Side-chain substitutions in a nanobody against an ArnR1-like protein

The target is an archaeal ArnR1-like winged helix-turn-helix domain-containing protein.

Target sequence: MSKTELNEDQRSILKALYKLAEPSGCKAIGEASQLSWRSVMGKMRGLSSQGLVEKPEKGKYIISEKGKEEIS

Starting nanobody, numbered sequentially along the chain: QVQLQESGGGLVQAGGSLRLSCAASGRFFSYLNMGWFRQAPGKEREFVAAIRSRGGSTNYADSVKGRFTISRDNAKNTVYLQMNSLKPEDTAVYYCAASYIDDFYNPKAYWGQGTQVTVSS

Folding the sequences together gives this model.
Amino acid sequence: MSKTELNEDQRSILKALYKLAEPSGCKAIGEASQLSWRSVMGKMRGLSSQGLVEKPEKGKYIISEKGKEEIS
Amino acid sequence: QVQLQESGGGLVQAGGSLRLSCAASGRFFSYLNMGWFRQAPGKEREFVAAIRSRGGSTNYADSVKGRFTISRDNAKNTVYLQMNSLKPEDTAVYYCAASYIDDFYNPKAYWGQGTQVTVSS
Repeated sequence: MSKTELNEDQRSILKALYKLAEPSGCKAIGEASQLSWRSVMGKMRGLSSQGLVEKPEKGKYIISEKGKEEIS
Repeated sequence: QVQLQESGGGLVQAGGSLRLSCAASGRFFSYLNMGWFRQAPGKEREFVAAIRSRGGSTNYADSVKGRFTISRDNAKNTVYLQMNSLKPEDTAVYYCAASYIDDFYNPKAYWGQGTQVTVSS
């Protein structure tokens, strides 16, 4: 599958999720990506619809296999 | 958090077979990448096999290809390592590993306590 074109904030969120390496909420992701948690929350629907993150439970996200490919 | 418990280790003659099991706690087993590592006395821990959470793709160390098979049962929260054609060189403590990402060397990876496999000649 061809690489998705991502902006810098989206890439920072994916890199933060990879580094956190566990189901994480938007506040933890914001701290790790240096974005406000509201900015992170606002981007999660888009990242999820592109298959780049998964949501194992409400309010918690992990990077998908496709998401890891986008930042490798 | 995830807790892992290995079982199935023991003493076996060269050429024999063993099946290791690793039971994982928690609701999110289907999101975990699972792997087996081993450590022989005086050696560093080495990768043996892994199975991905999505698609179930597998990867093996060259030293075990064709002899070992990793599999998973998501309904039982269990990963298995079928070990055939065992050699004395396979003697080690075998560790189950789990991670939400496909990198077991991250600090959030989970590890079991290990199960001893001893292959006598």

All structures and binding outcomes here are computed predictions, and none has been measured.

What happens when I101→S and D102→V are made together in the binder's CDR3? Predicted binding is reduced. In the parent, here the starting design, I101 rests against the target's Y18 and A21, while D102 lies against the target's E65, a neighbour of like charge. Valine removes that charge, but serine gives up most of a hydrophobic side chain. The variant cannot be placed reliably on the target, so its contacts are unknown, and neither substitution can be blamed separately. The parent stays.

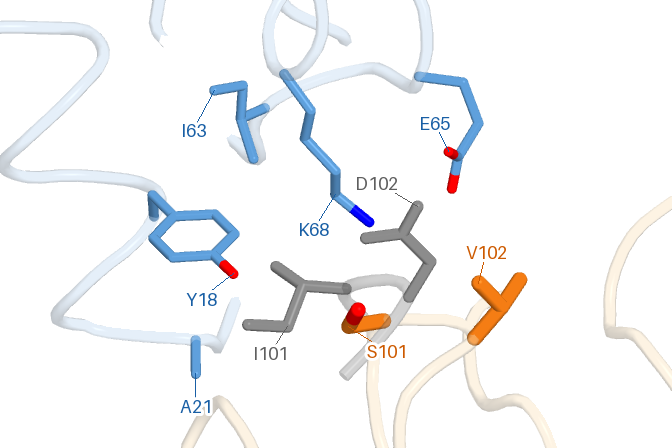
I101→S and D102→V near target Y18, A21, E65 and K68, with old side chains in gray, new ones in orange and target residues in blue. Here and below, any dashes link polar atoms that lie close in one sampled model; the text goes by what most predictions agree on, which may be fewer bonds.

What does Y100→D do in CDR3? The modelled interaction gets much weaker. The parent's tyrosine lies against E22 and P23 in a target loop. No trustworthy pose emerges with aspartate, but it plausibly costs twice: it removes a broad ring that can cover a proline, and it brings a negative charge toward a glutamate. Y100 is kept.

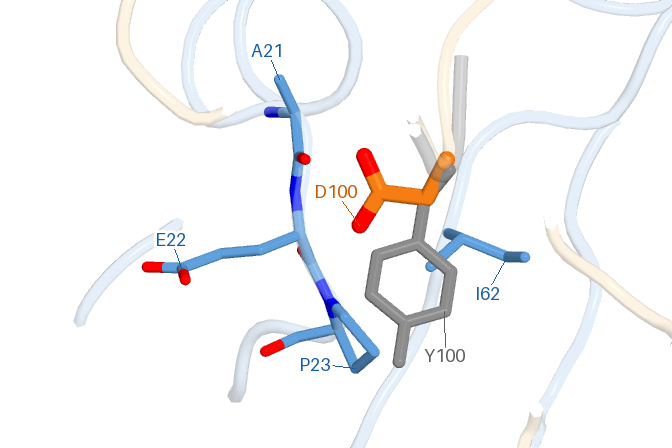
Y100→D laid onto the parent's pose, with target A21, E22, P23 and I62.

How does the design fare with Y31→M in CDR1? Predicted binding drops. The binder's Y31 touches the target's E54, P56 and I62. Methionine is hydrophobic too, but its flexible chain may cover this patch less well than a flat, rigid ring. That is an inference, since the variant's position on the target is uncertain, and the parent is retained.

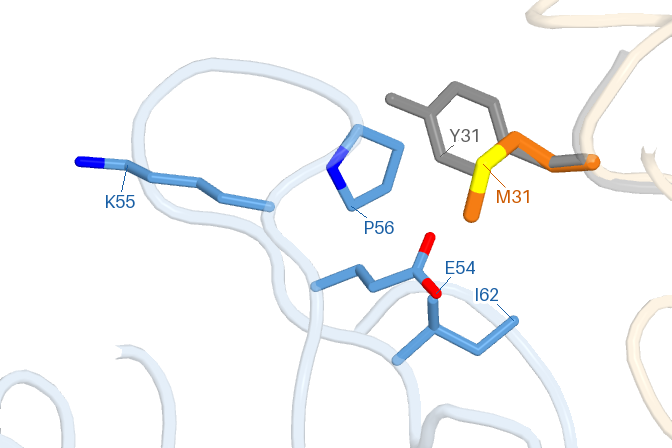
Y31→M beside target E54, K55, P56 and I62.

What does I101→S do on its own? The modelled interaction gets weaker, again without a dependable pose. The serine is therefore enough to cause a loss with D102 left in place. A small polar side chain probably cannot replace isoleucine's hydrophobic contact with the target's Y18 and A21, so the isoleucine stays.

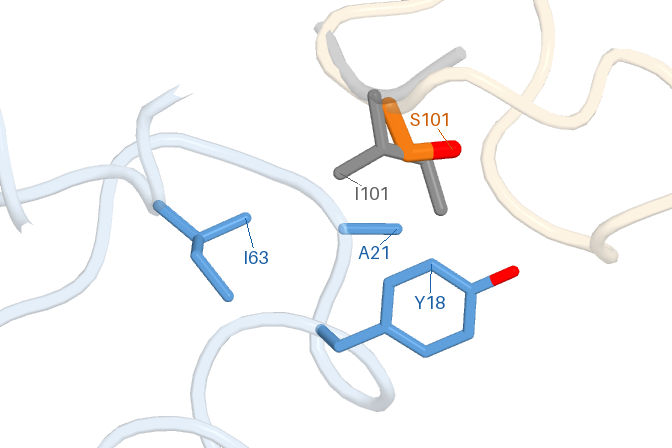
I101→S laid onto the parent's pose, with target Y18, A21 and I63.

What follows from K108→N in CDR3? Predicted binding is reduced. The parent's lysine lies along the target's A21 and E22 and forms a salt bridge with E22. Asparagine is shorter and neutral, so it cannot supply that charge pairing. This is a likely reason for the loss, although the variant's own contacts are unresolved, and K108 remains.

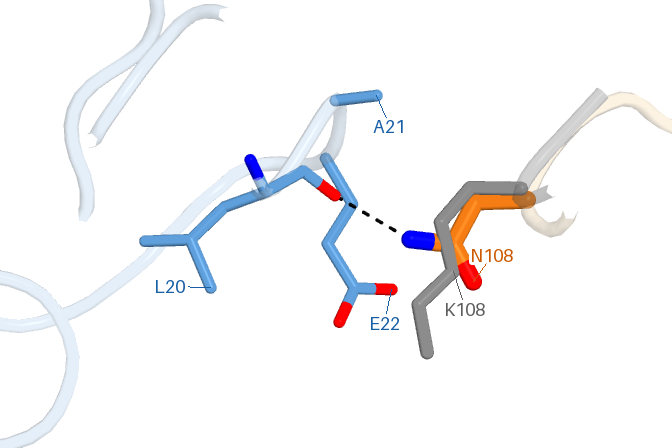
K108→N next to target L20, A21 and E22.

How do R27→T in CDR1 and Y100→H in CDR3 work as a pair? Together they make the modelled interaction much weaker. Threonine cannot reproduce the salt bridge from the binder's R27 to the target's E57, and histidine offers the target's E22 and P23 a smaller, more polar ring. Either could matter, and with no reliable model of the complex their shares cannot be separated. Neither is carried forward.

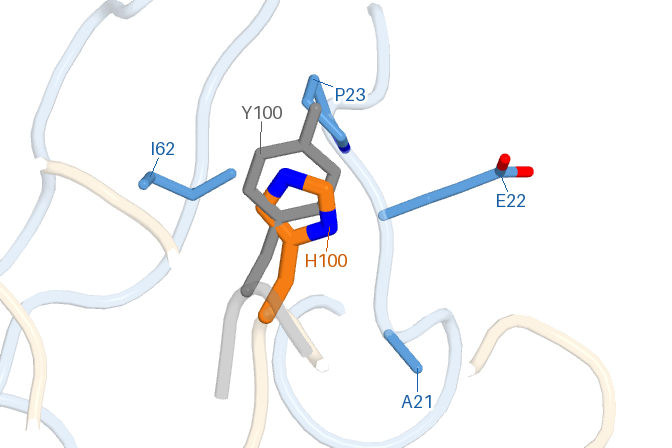
Y100→H, one of this step's two substitutions, with target A21, E22, P23 and I62.

What is the effect of I101→W? Predicted binding falls sharply. Tryptophan is hydrophobic, like the isoleucine it replaces, but it is far larger and has a rigid double ring. The space by the target's Y18 and A21 may not accommodate it, though the pose is too uncertain to show a clash. Hydrophobicity alone seems insufficient here, and the parent stays.

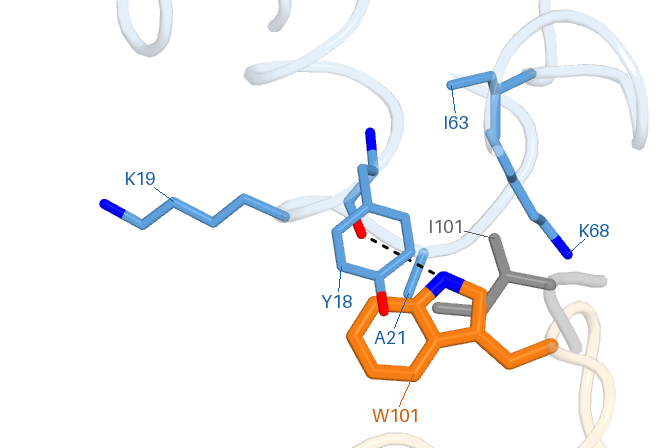
I101→W among target Y18, K19, A21, I63 and K68.

What about Y31→D? The modelled interaction weakens, and no clear binding arrangement is found. Aspartate has little nonpolar surface to offer the target's P56 and I62, and it would put a negative charge near the target's E54. Both may contribute, so the result is consistent with a preference for a ring. The binder keeps Y31.

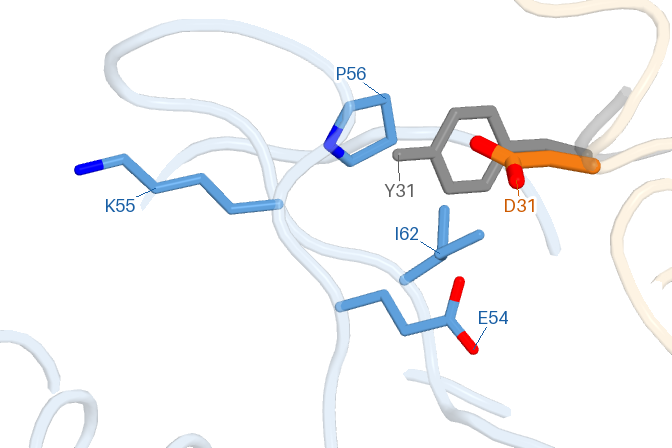
Y31→D laid onto the parent's pose, with target E54, K55, P56 and I62.

What comes of combining I101→M with K108→Y? Predicted binding is reduced. Methionine replaces the branched side chain against the target's Y18 and A21 with a longer, more flexible one, and tyrosine removes the positive charge that paired with the target's E22. The variant has no well-defined pose, and neither substitution is tested alone, so the loss belongs to the pair. Both are dropped.

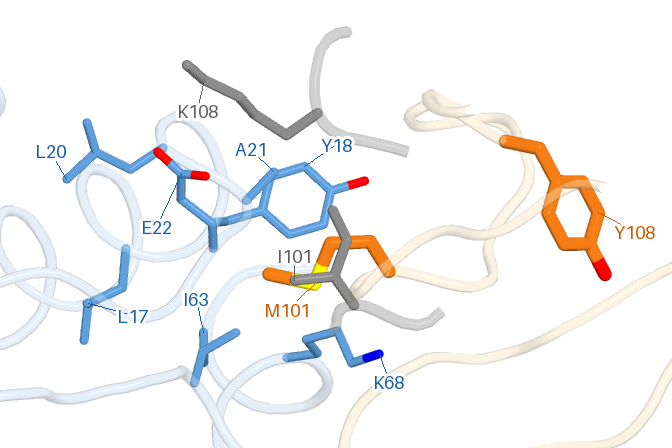
I101→M and K108→Y, with target residues including Y18, L20, A21 and E22.

How does the binder respond to I101→P? Its modelled interaction with the target gets much weaker. Proline is nonpolar, but it reaches less far than isoleucine, restricts the backbone and lacks an amide hydrogen. It may lose the contact with the target's Y18 and A21, reshape CDR3, or both; the placement is too doubtful to say. The parent is unchanged.

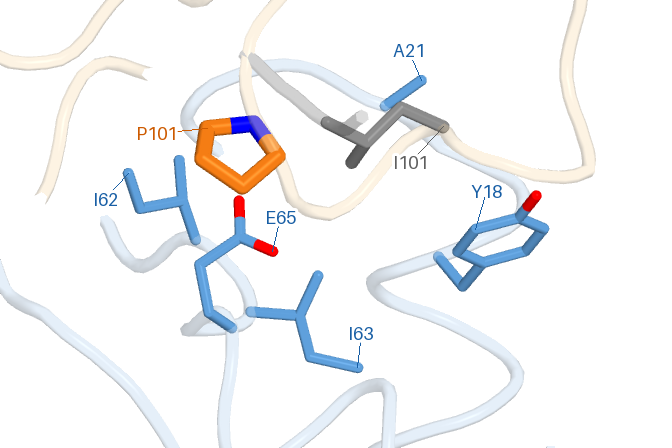
I101→P laid onto the parent's pose, with target residues including Y18, A21 and I63.

What does Y31→K bring? Predicted binding is greatly reduced, and the complex has no convincing arrangement. Lysine could in principle pair with the target's E54, but it gives up the ring against P56 and I62. With methionine, aspartate and lysine all losing ground, the shape and nonpolar face of the binder's Y31 appear to matter more than an opposite charge. The tyrosine stays.

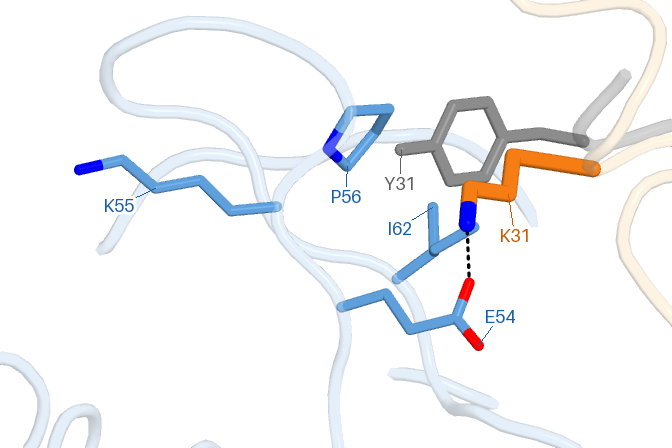
Y31→K beside target E54, K55, P56 and I62.

What happens with Y110→H at the end of CDR3? Predicted binding is essentially unchanged. The tyrosine only grazes the target's E22, and histidine makes no consistent contact with the target. Such a marginal contact evidently contributes little. With nothing gained, the substitution is not adopted.

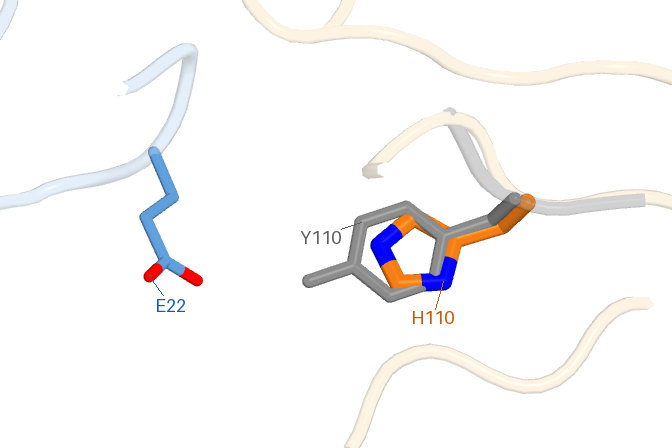
Y110→H near target E22.

What is the result of Y100→F? The modelled interaction gets much stronger. Phenylalanine keeps the contacts with the target's E22 and P23, and elsewhere the binder's R52, in CDR2, comes to rest against the target's helical E65. The only chemical difference is the missing hydroxyl. One reading is that this site suits a wholly nonpolar ring and the hydroxyl was awkward to accommodate, though the contacts do not fully explain so large a gain. This variant becomes the parent.

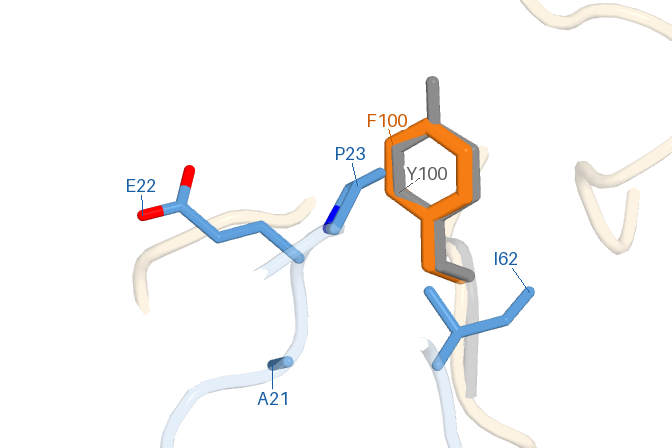
Y100→F with target A21, E22, P23 and I62.

How do N33→Q in CDR1 and R54→H in CDR2 fare together? Predicted binding is improved. The binder's N33 had no persistent target contact, and the longer glutamine just brushes the target's K68. The binder's R54 formed a salt bridge with the target's E54, whereas histidine lies against that glutamate and hydrogen-bonds to it.

Elsewhere, the binder's S53 gains hydrogen bonds to the target's E65, including one through the backbone, and F100 adds contact with the target's A21, while the binder's D102 no longer leans on K68. The shorter histidine may let CDR2 settle closer, but the gain cannot be assigned to one substitution. Both enter the parent.

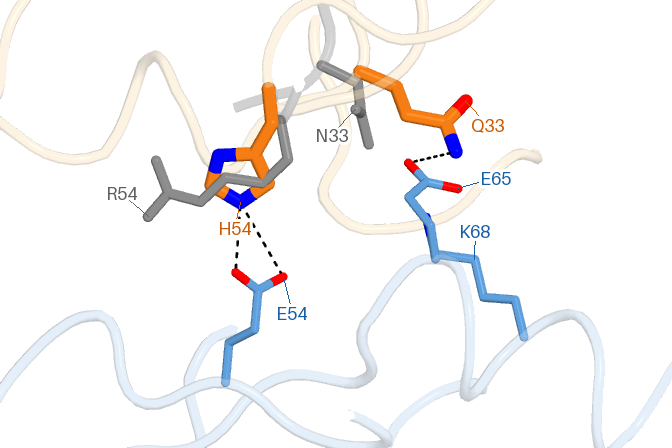
R54→H and N33→Q with target E54, E65 and K68.

What do F28→Y and Q33→K do in CDR1? The modelled interaction gets weaker. The binder's F28 lay against the target's P56 and E57; tyrosine keeps P56, reaches P23 and hydrogen-bonds to E57. K33 loses the glutamine's faint contact with the target's K68, possibly because both are now positive.

Meanwhile, the binder's D102 trades its hydrogen bond to the target's Y18 for a salt bridge with K68, and ends up near the like-charged E65. New polar contacts thus do not guarantee a better prediction. Which substitution is responsible is unclear, and neither is kept.

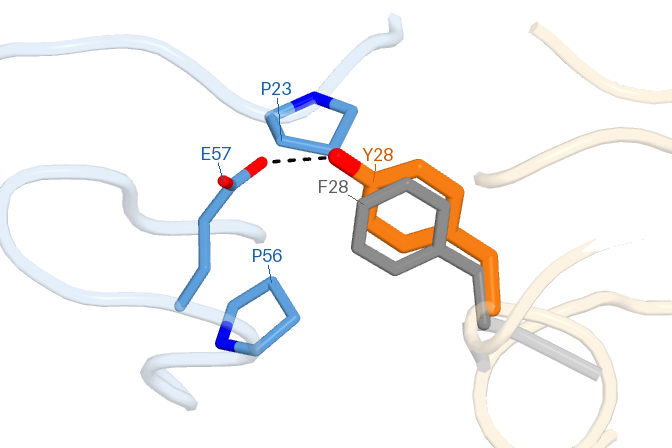
F28→Y, one of this step's two substitutions, with target P23, P56 and E57.

Where does F28→L lead? Predicted binding is improved. Leucine touches the same target residues as phenylalanine, P56 and E57, so the contacts offer no direct explanation. A smaller, branched hydrophobic side chain may simply fit this loop more comfortably, and an aromatic ring is evidently not required. L28 joins the parent.

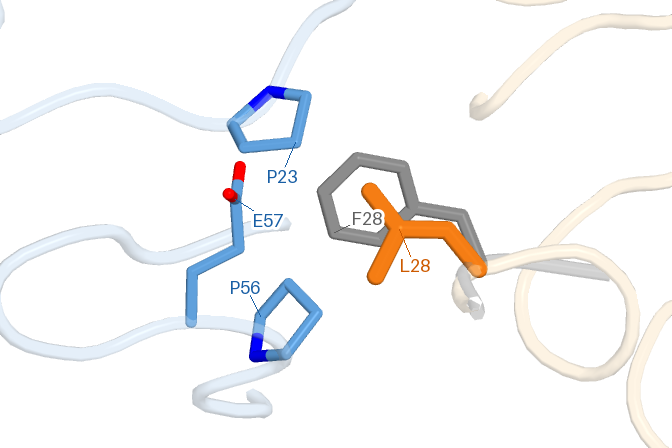
F28→L beside target P23, P56 and E57.

What does Y31→F change? The modelled interaction stays about the same. Phenylalanine preserves the contacts with the target's E54, P56 and I62, which suggests that the ring does the work and the hydroxyl is dispensable. That fits the losses with all three non-aromatic replacements. It also shows that removing a hydroxyl, so useful at binder position 100, is no general recipe. The parent keeps Y31.

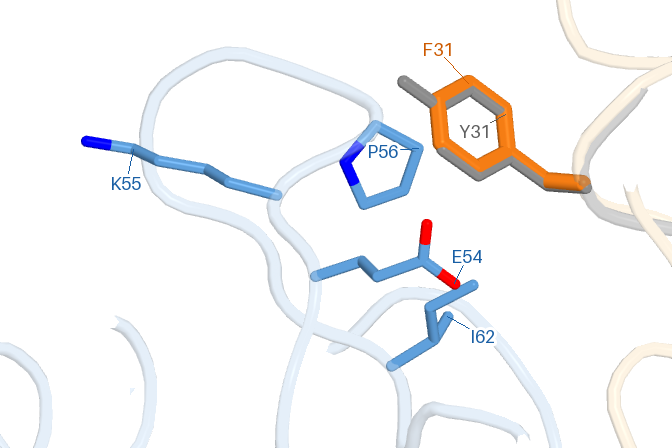
Y31→F beside target E54, K55, P56 and I62.

How does I101→S behave in the current parent? Predicted binding is greatly reduced. This time the variant has a readable pose, and serine still touches the target's Y18 and A21, but its neighbours shift. The binder's F100 loses a backbone hydrogen bond to the target's K68, and K108 loses contact with the target's A21. D102 gives up its hydrogen bond to Y18 and moves against the target's K68, forming a salt bridge close to the like-charged E65. Isoleucine therefore seems to help seat the surrounding loop, and it is retained.

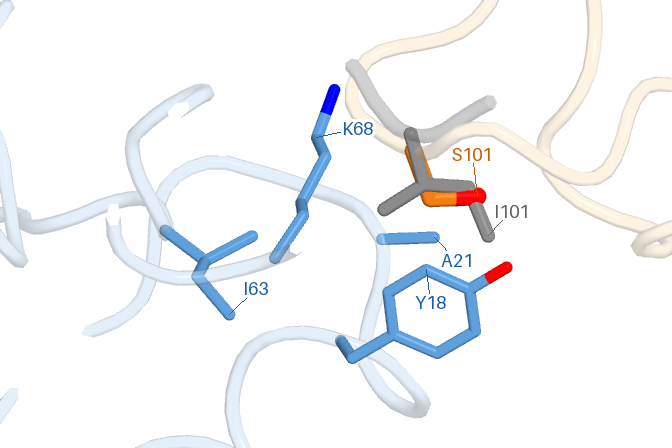
I101→S with target Y18, A21, I63 and K68.

What happens when S53→Y in CDR2 is paired with F100→I in CDR3? The modelled interaction gets much weaker. Tyrosine lies against the target's E65 but loses the serine's hydrogen bonds to it. Isoleucine retains the target's A21 and I62 and the backbone hydrogen bond to K68, yet no longer covers E22 and P23.

The disturbance spreads: the binder's L28 swaps the target's E57 for P23, and H54 loses its hydrogen bond to the target's E54. D102 again exchanges its bond to the target's Y18 for a salt bridge with K68, near E65. Both substitutions remove contacts, so neither can take the blame alone, and the parent stays.

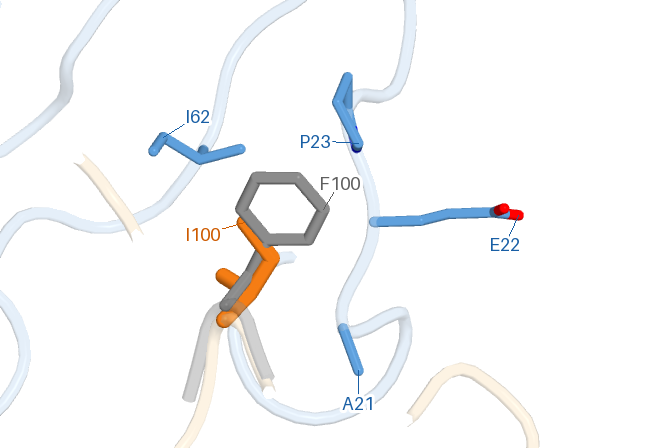
F100→I, one of this step's two substitutions, with target A21, E22, P23 and I62.

The best design overall carries F28→L, N33→Q, R54→H and Y100→F. Its predicted binding is greatly improved over the start, and its interface is modelled with confidence.

Final nanobody sequence: QVQLQESGGGLVQAGGSLRLSCAASGRLFSYLQMGWFRQAPGKEREFVAAIRSHGGSTNYADSVKGRFTISRDNAKNTVYLQMNSLKPEDTAVYYCAASFIDDFYNPKAYWGQGTQVTVSS

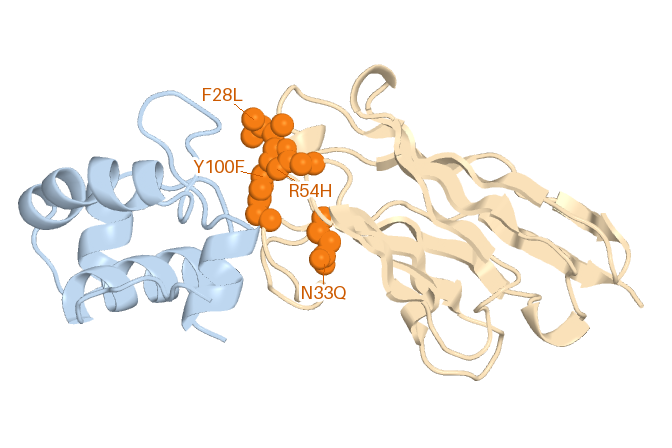
The whole final complex, with the target in pale blue, the binder in pale orange and the side chains that differ from the start as orange spheres.

Against this target, the predictions favor a closely fitted hydrophobic pair in CDR3. Phenylalanine at binder position 100 spans the target's A21, E22, P23 and I62, and isoleucine at 101 meets Y18 and A21. Beside them, the binder's D102 hydrogen-bonds to Y18, N106 touches A21, and K108 supplies a positive charge for E22. In CDR1, they favor leucine at 28 against the target's P56 and E57, and an aromatic ring at 31, tyrosine or phenylalanine, over E54, P56 and I62.

In CDR2, the favored design offers polar partners to the target's glutamates: R52 touches E65 and forms a salt bridge with E69, S53 hydrogen-bonds to E65, and H54 hydrogen-bonds to E54. The evidence for these individual choices is thinner, since R52 is never varied and the other two change only in pairs.

The predictions disfavor aspartate at binder position 100, serine, tryptophan or proline at 101, methionine or a charged side chain at 31, and replacing the lysine at 108 with asparagine. They also give reason to be wary when the binder's D102 leaves the target's Y18 for K68 and E65, a shift that accompanies several weaker predictions despite the salt bridge it creates.